Side-chain substitutions in a minibinder against a transposase

Target, a transposase or one of its domains: MGFILDIFTLALYIPFLQVDEEEISRNAVHLKKYSWFQALLNDQTFRELIIYNQDVRRVIGRFKTDKLHHKRYNIRCERKLLQALRRAM

Starting binder: SGFSTRDVAEEILRAPASPDADAEFEAFIERLRRSFEEAPERPSEEYQRLFEAAVRRIYAENRPKQERNNERLRRLLQ

Co-folded model of the target and the binder:
Amino acid sequence: MGFILDIFTLALYIPFLQVDEEEISRNAVHLKKYSWFQALLNDQTFRELIIYNQDVRRVIGRFKTDKLHHKRYNIRCERKLLQALRRAM
Amino acid sequence: SGFSTRDVAEEILRAPASPDADAEFEAFIERLRRSFEEAPERPSEEYQRLFEAAVRRIYAENRPKQERNNERLRRLLQ
Repeated sequence: MGFILDIFTLALYIPFLQVDEEEISRNAVHLKKYSWFQALLNDQTFRELIIYNQDVRRVIGRFKTDKLHHKRYNIRCERKLLQALRRAM
Repeated sequence: SGFSTRDVAEEILRAPASPDADAEFEAFIERLRRSFEEAPERPSEEYQRLFEAAVRRIYAENRPKQERNNERLRRLLQ
């Protein structure tokens, strides 16, 4: 694959892989009220991953804000976030 | 073996868990160089140089945006 096509392909992947920063922020603020999320933020390693790691941030951004108060969904979000954190460590 | 274009894009966008983001990016660049050396059909030196320069340029353009987004989230989570 030629250099120009490779760079063009790379440039196409960048916007496709970007995370939704507004959704991440919105979900993180809502999650702060839950003790399991507060516990993650108190762990320095997990806190750094939540703030800086793109894969972890992407998982948080995919949570549906309007469902976070539902018990079963909230537990599922906790499990998904822990899984992402373990993968990123 | 080598990195796909998607792998390179993901590494450019990866937010490291520390202030060492630039050092981790340089480590990735070194792994990229090694993948060119180990490729069955090694790319030309001109291709390698130009591709690396493009990767560095995209990283440098994205890094300030990422830093602002990370700092915003850090403040929200204090």

All structures and changes in binding described here are computed predictions, not measurements.

1. Relative to the running best, here the starting binder, A15->L + S18->D + L76->K makes the predicted interaction neither stronger nor weaker. Binder A15, in helix 1, rests on target Y52 and shares a backbone hydrogen bond with target N53, while binder loop residue S18 grazes target E48. Neither replacement holds a contact. In helix 3, K76 trades leucine's packing on target S25 for a hydrogen bond and reaches target V29. Gains may offset losses, and the substitutions are not kept.

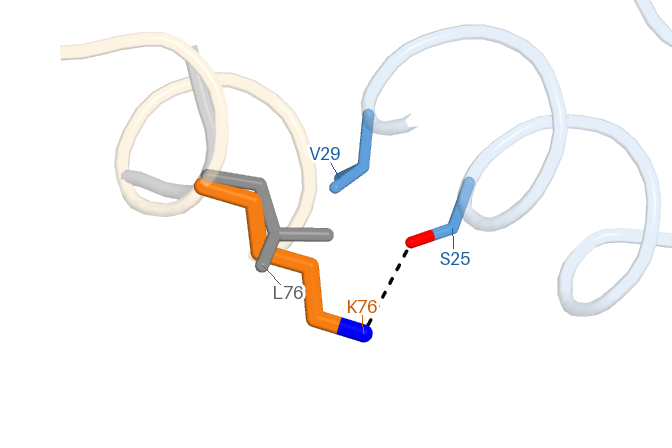
L76->K beside target S25 and V29, with the old side chain gray, the new one orange and target residues blue. The close-ups each come from a single predicted structure, whose polar contacts are dashed; the discussion ignores those that don't recur across predictions.

2. There is reason to expect that V8->Y + R74->F makes binding much weaker. In the running best, V8 in helix 1 lies against target L10, and R74 in helix 3 against target I51. Aromatic rings might seem suited to these nonpolar partners, but the variant cannot be placed reliably on the target, so there are no new contacts to explain the loss. It is discarded.

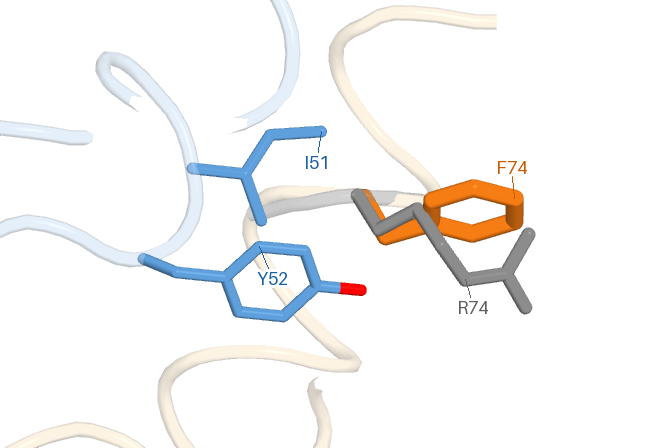
R74->F with target I51 and Y52.

3. Predicted binding, given L13->W + L50->W + L77->E, drops sharply. All three binder leucines make nonpolar contacts: L13 with target I14 and L17, L50 with target F3, and L77 with target A28, K32 and L41. The variant has no dependable bound structure and is dropped. Tryptophan may crowd its neighbors, and glutamate would be costly to bury where L77 sits, but these effects cannot be separated.

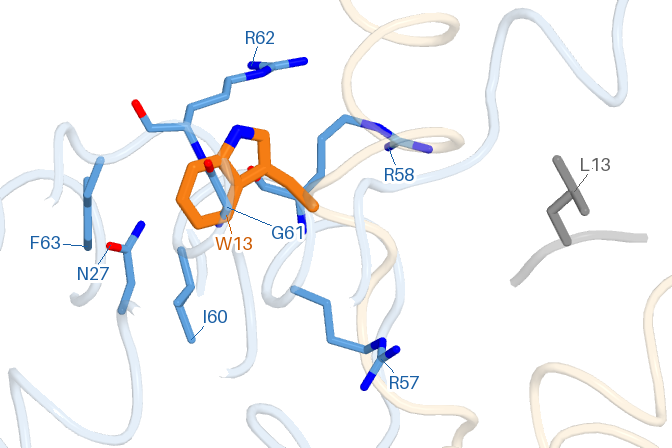
L13->W, overlaid on the earlier design's pose, with target residues including R57, R58 and I60.

4. Model output for F51->N + L73->H + L77->Y: severely impaired binding. Along binder helix 3, F51 covers target F3, D6 and I7, L73 meets target I51, and L77 sits against target A28 and L41. Each replacement is more polar, which plausibly weakens hydrophobic packing at both ends of the interface, though the variant's placement is too uncertain to confirm this. The starting binder stays.

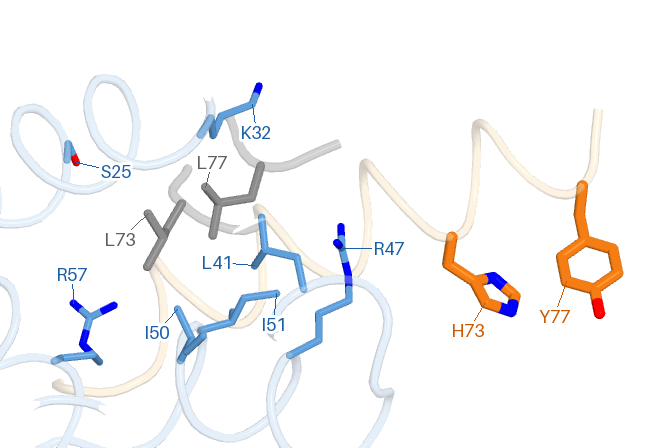
L77->Y + L73->H, overlaid on the earlier design's pose, with target residues including K32, L41 and I51.

5. With R6->I + A17->H + Y47->K, the binder is predicted to hold the target much as before. Binder I6 keeps arginine's contact with target Y13 but not L17, and H17 loses alanine's contact with target L49. Binder K47 only brushes target L5, giving up tyrosine's packing on target F3 and hydrogen bond to D6. New contacts elsewhere, including binder F36 on target F3, may compensate. Nothing is carried forward.

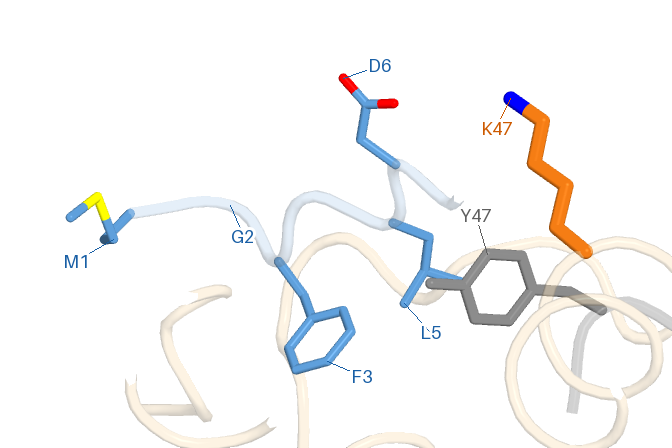
Y47->K with target M1, G2, F3, L5 and D6.

6. Relative to the running best, L50->R + F51->M + E67->R makes the predicted interaction stronger. In helix 3, R50 still leans on target F3, and flexible, nonpolar M51 keeps target F3 and I7 while leaving D6. Binder position 67 has no lasting contact before or after. Nearby, binder N70 gains a hydrogen bond to the backbone of target I51, and binder R74 forms a salt bridge with target E48, though it also nears the like-charged R47. The helix may seat better, but no single substitution can be credited. All three are kept.

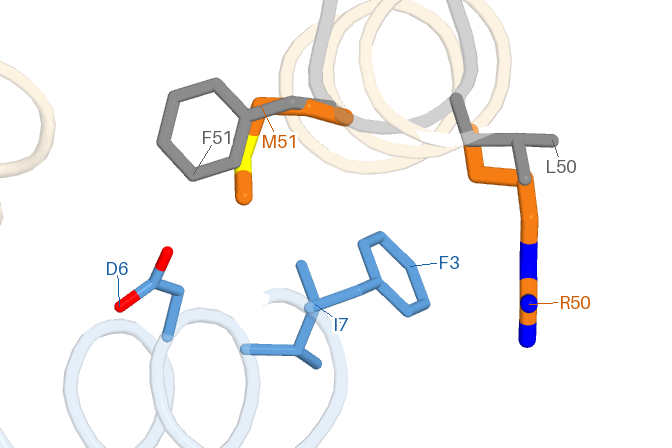
F51->M + L50->R with target F3, D6 and I7.

7. There is reason to expect that I12->Q + V55->I makes binding far weaker. Binder I12, in helix 1, lies on target L10 and I14. In the variant the binder shifts: Q12 meets target Y13, while I55 in helix 3 covers target L10 and I14, where valine only grazed L10. Binder T5 and R6 lose target Y13. A polar amide probably suits this hydrophobic patch poorly, although the larger I55 may also drive the shift. Neither is kept.

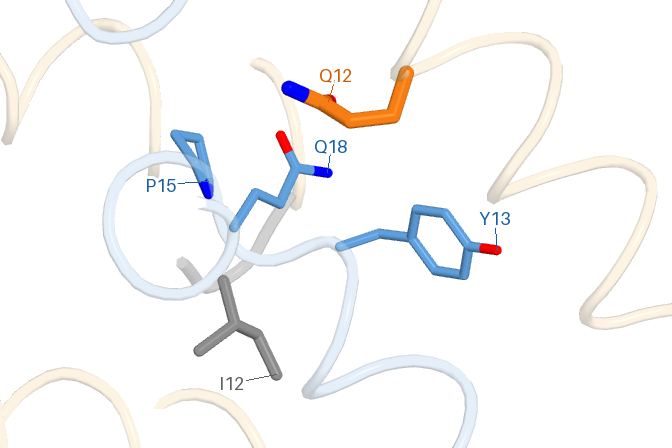
I12->Q with target Y13, P15 and Q18, the old binder overlaid on the new pose.

8. Computed binding, given E45->P, stays level. Binder position 45, in helix 3, makes no persistent contact with the target as either residue. Proline often disrupts helices, but here the interface shows no sign of it. The running best retains E45.

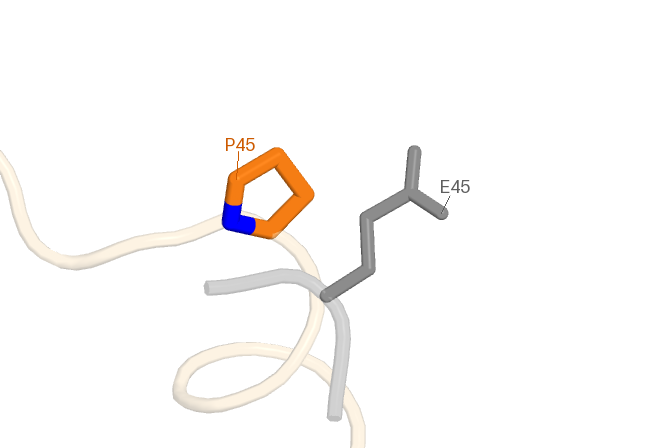
E45->P, with no target residue near enough to draw.

9. Model output for S18->Y + Y47->N + L77->W: greatly impaired binding. Binder S18 only skims target Y52, whereas Y47 engages target F3 and D6, and L77 fits among target A28, K32 and L41. No trustworthy bound arrangement emerges, and the variant is set aside. Since variant 5 tolerates losing Y47, suspicion falls on position 77, where tryptophan may be too bulky, but that substitution is not isolated.

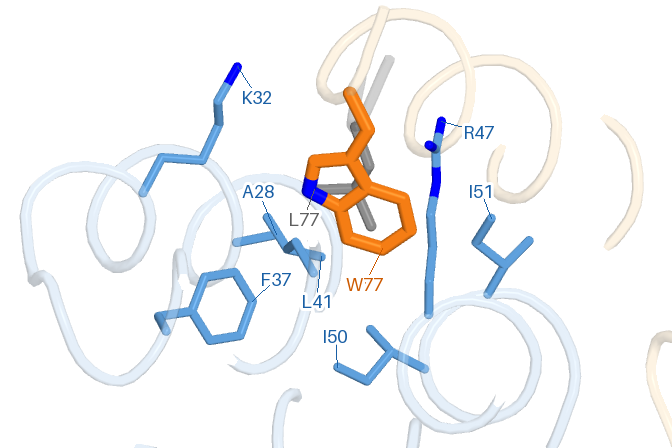
L77->W with target residues including A28, K32, F37 and L41.

10. With R50->E + R67->K, the binder is expected to bind about as before. Binder E50 rests on target F3 just as arginine does, and position 67 still has no stable partner. Tolerance of a charge reversal suggests that position 50 meets the ring through its side-chain carbons, with little role for the charged tip. Both arginines stay.

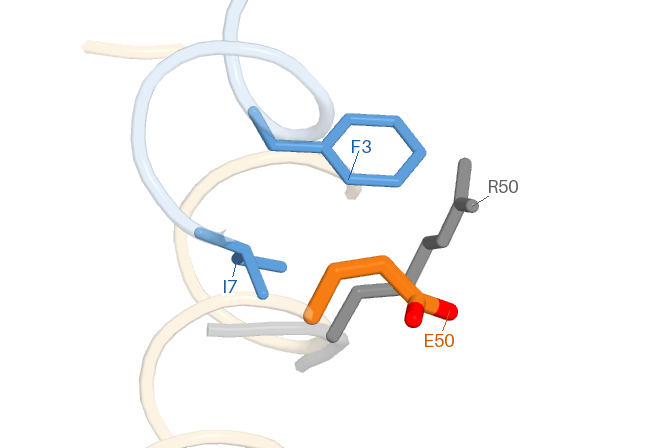
R50->E with target F3 and I7.

11. Relative to the running best, R50->K leaves the modelled interaction essentially unchanged. Lysine preserves the charge but loses steady contact with target F3, while binder M51 picks up target D6. The packing at binder position 50 therefore seems dispensable, or easily compensated. The substitution is not adopted.

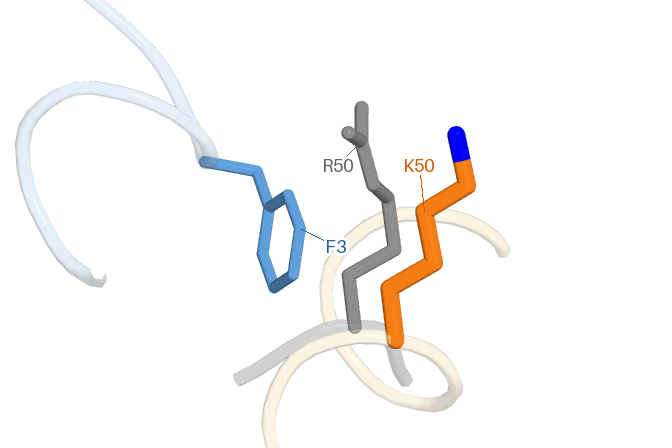
R50->K with target F3.

12. There is reason to expect that V8->W + R50->V + R74->L makes binding neither stronger nor weaker. Binder W8 touches target L10 more lightly than valine does, and V50 maintains the contact with target F3. Binder L74 stays on target I51 but gives up the salt bridge to target E48 and the hydrogen bond to Y52. It also removes a positive charge beside target R47, which may balance those losses. The running best stands.

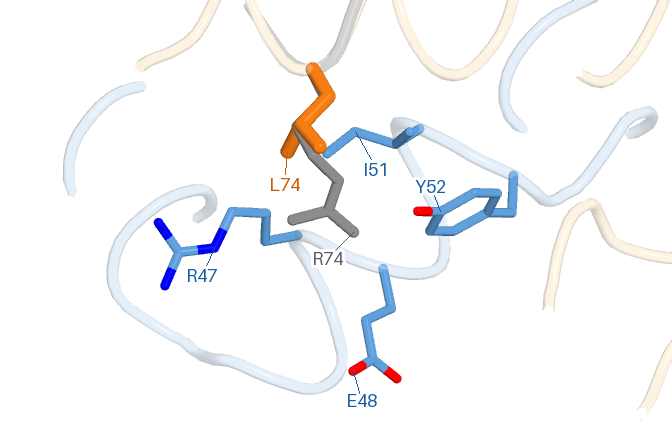
R74->L with target R47, E48, I51 and Y52.

13. Predicted binding, given A9->S + R74->K, drops. Binder S9, like the alanine in helix 1, lightly touches target L10, Y13, I14 and L17, but it brings a hydroxyl into nonpolar surroundings. Binder K74 retains only target I51, and binder N70 loses its hydrogen bond to that residue's backbone. Because L74 sheds the same arginine contacts without evident cost in variant 12, serine is the likelier cause, though unproven. Both are rejected.

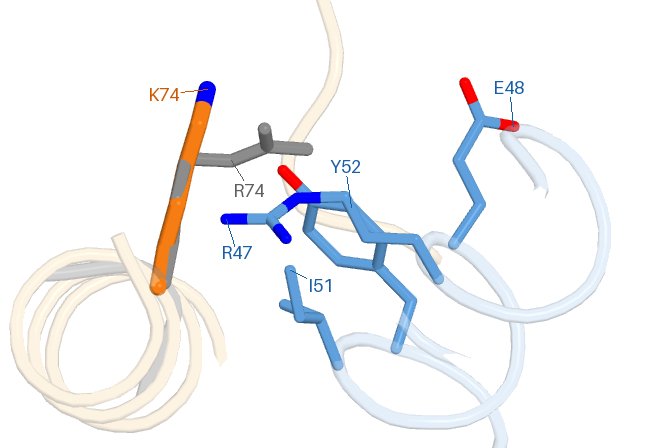
R74->K with target R47, E48, I51 and Y52.

14. Model output for N62->L: improved binding to the target. Binder N62, in helix 3, hydrogen bonds to target Q18. Leucine gives up that bond and only grazes target I14 and Q18, while binder L13 gains packing against target Q18. Nonpolar packing may outweigh the hydrogen bond in this particular background, but the contacts explain the gain only partly. L62 enters the running best.

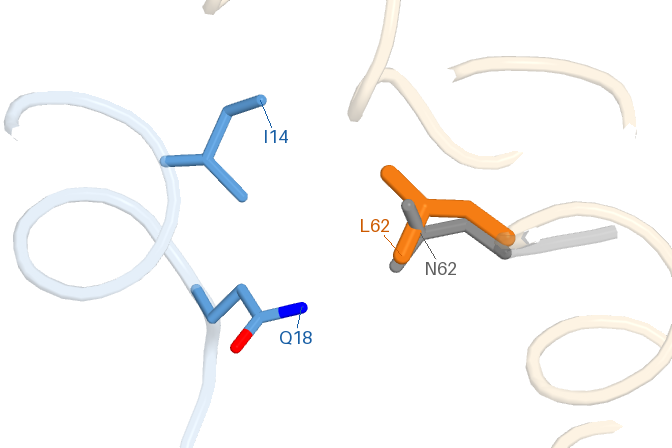
N62->L with target I14 and Q18.

15. With S4->A + P16->L, the binder may well bind more avidly, according to the prediction. Binder loop position 4 has no regular contact as either residue, and L16 in helix 1 loses proline's faint touch on target Y52. Binder A9 gains target I14, while T5 loses target Y13, I12 loses target L10, and L13 loses its backbone hydrogen bond to target Q54. These contacts do not account for the improvement, which may reflect an adjustment of helix 1. Both substitutions are carried forward.

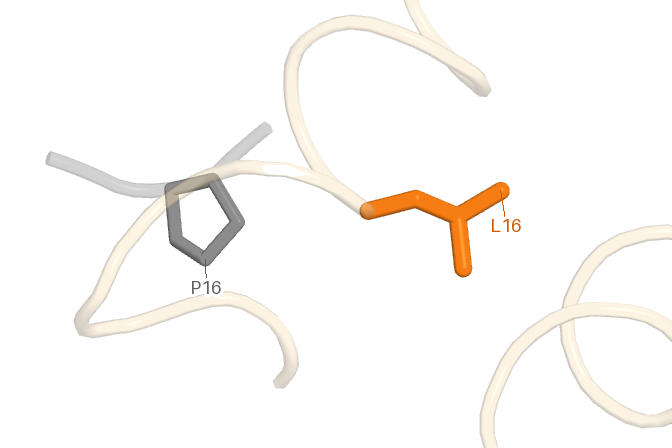
P16->L, the old binder overlaid on the new pose, with no target residue near enough to draw.

16. Relative to the running best, R74->E makes the computed interaction neither stronger nor weaker. Binder R74 at this stage simply lies against target I51. Glutamate preserves that contact and adds a hydrogen bond to target Y52, while binder E46 and Y47 gain target F3 and G2, respectively. The new bond may do little more than replace one to water. The variant is not kept.

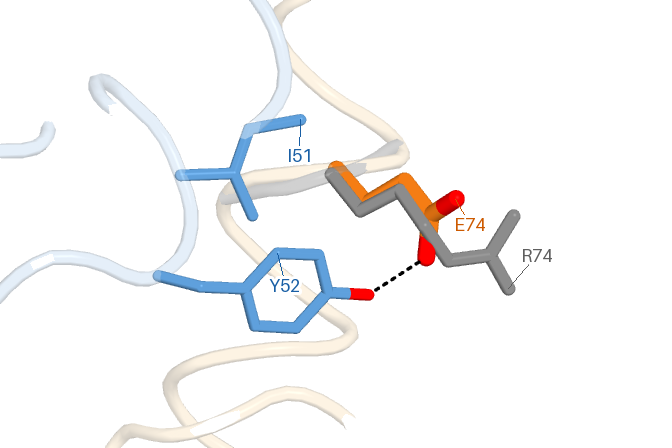
R74->E with target I51 and Y52.

17. There is reason to expect that P19->A + L62->N + R74->E makes binding stronger. Binder loop residue A19 rests on target Y52 as proline does, and the restored N62, like leucine, only skims target I14 and Q18. Binder E74 repeats its contacts from variant 16, where it brings no gain alone. The benefit may come from a more adaptable loop or from the combination, and it evidently does not require leucine at position 62. This variant becomes the running best.

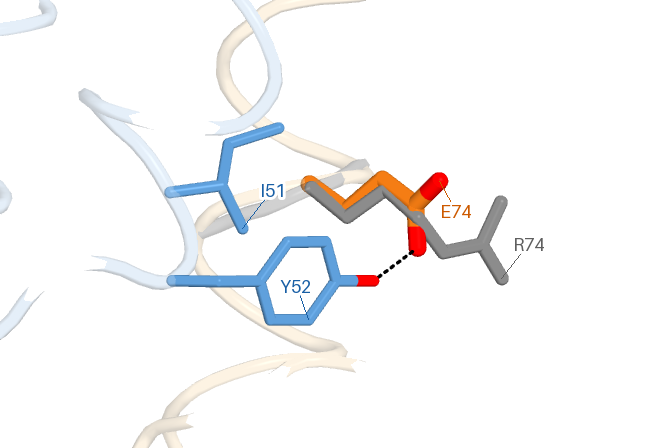
R74->E beside target I51 and Y52.

18. Modelled binding, given A9->Y + S18->I + N69->K, drops steeply. Binder A9 touches target Y13, whereas tyrosine spreads across target L10, Y13, I14 and L17. Meanwhile binder R6 loses target Y13 and L17, and binder E10 loses target L17, suggesting that the ring displaces its neighbors. Binder I18 still grazes target Y52 and K69 still meets target E21, so tyrosine is the leading suspect, though not tested alone. The variant is discarded.

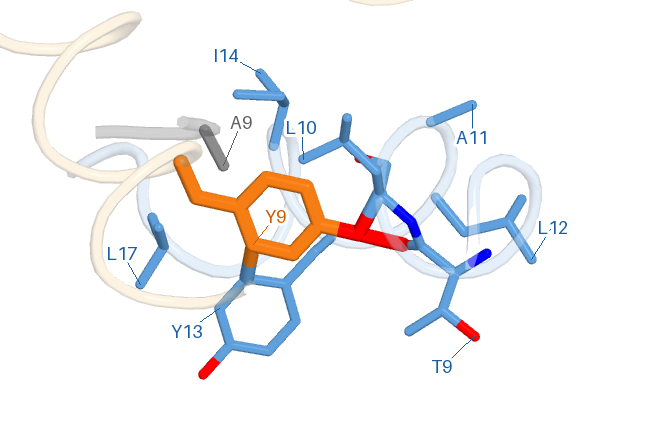
A9->Y with target residues including L10, Y13, I14 and L17.

The best design overall is variant 17, predicted to bind far better than the start. It carries S4->A + P16->L + P19->A + L50->R + F51->M + E67->R + R74->E.

Final binder: SGFATRDVAEEILRALASADADAEFEAFIERLRRSFEEAPERPSEEYQRRMEAAVRRIYAENRPKQRRNNERLERLLQ

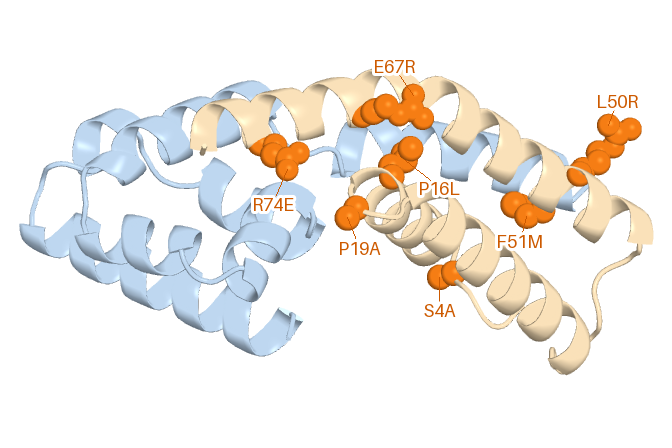
The final complex, with the target pale blue, the binder pale orange and side chains that differ from the start as orange spheres.

For this target, the predictions favor aliphatic side chains on two largely nonpolar surfaces. On the first, binder V8, I12, L13 and I58 cover target L10, I14 and L17, a small A9 faces target Y13, and M51 and A54 cover target I7. On the second, binder L73, L76 and L77 meet target I24, A28, V29 and L41. Polar links accompany this packing: binder Y47 to target D6, R14 to target D55, R72 to target E22, and E74 to target Y52.

Binder position 50 accepts either charge or valine, and position 74 accommodates arginine, leucine or glutamate against target I51. The predictions also favor designs with M51 and with the prolines at binder positions 16 and 19 replaced, although each change comes in a group. With the same caution, they favor avoiding serine or a large ring at binder position 9, polar residues at 12, 51 and 73, tryptophan at 13, and charged or aromatic replacements for L77.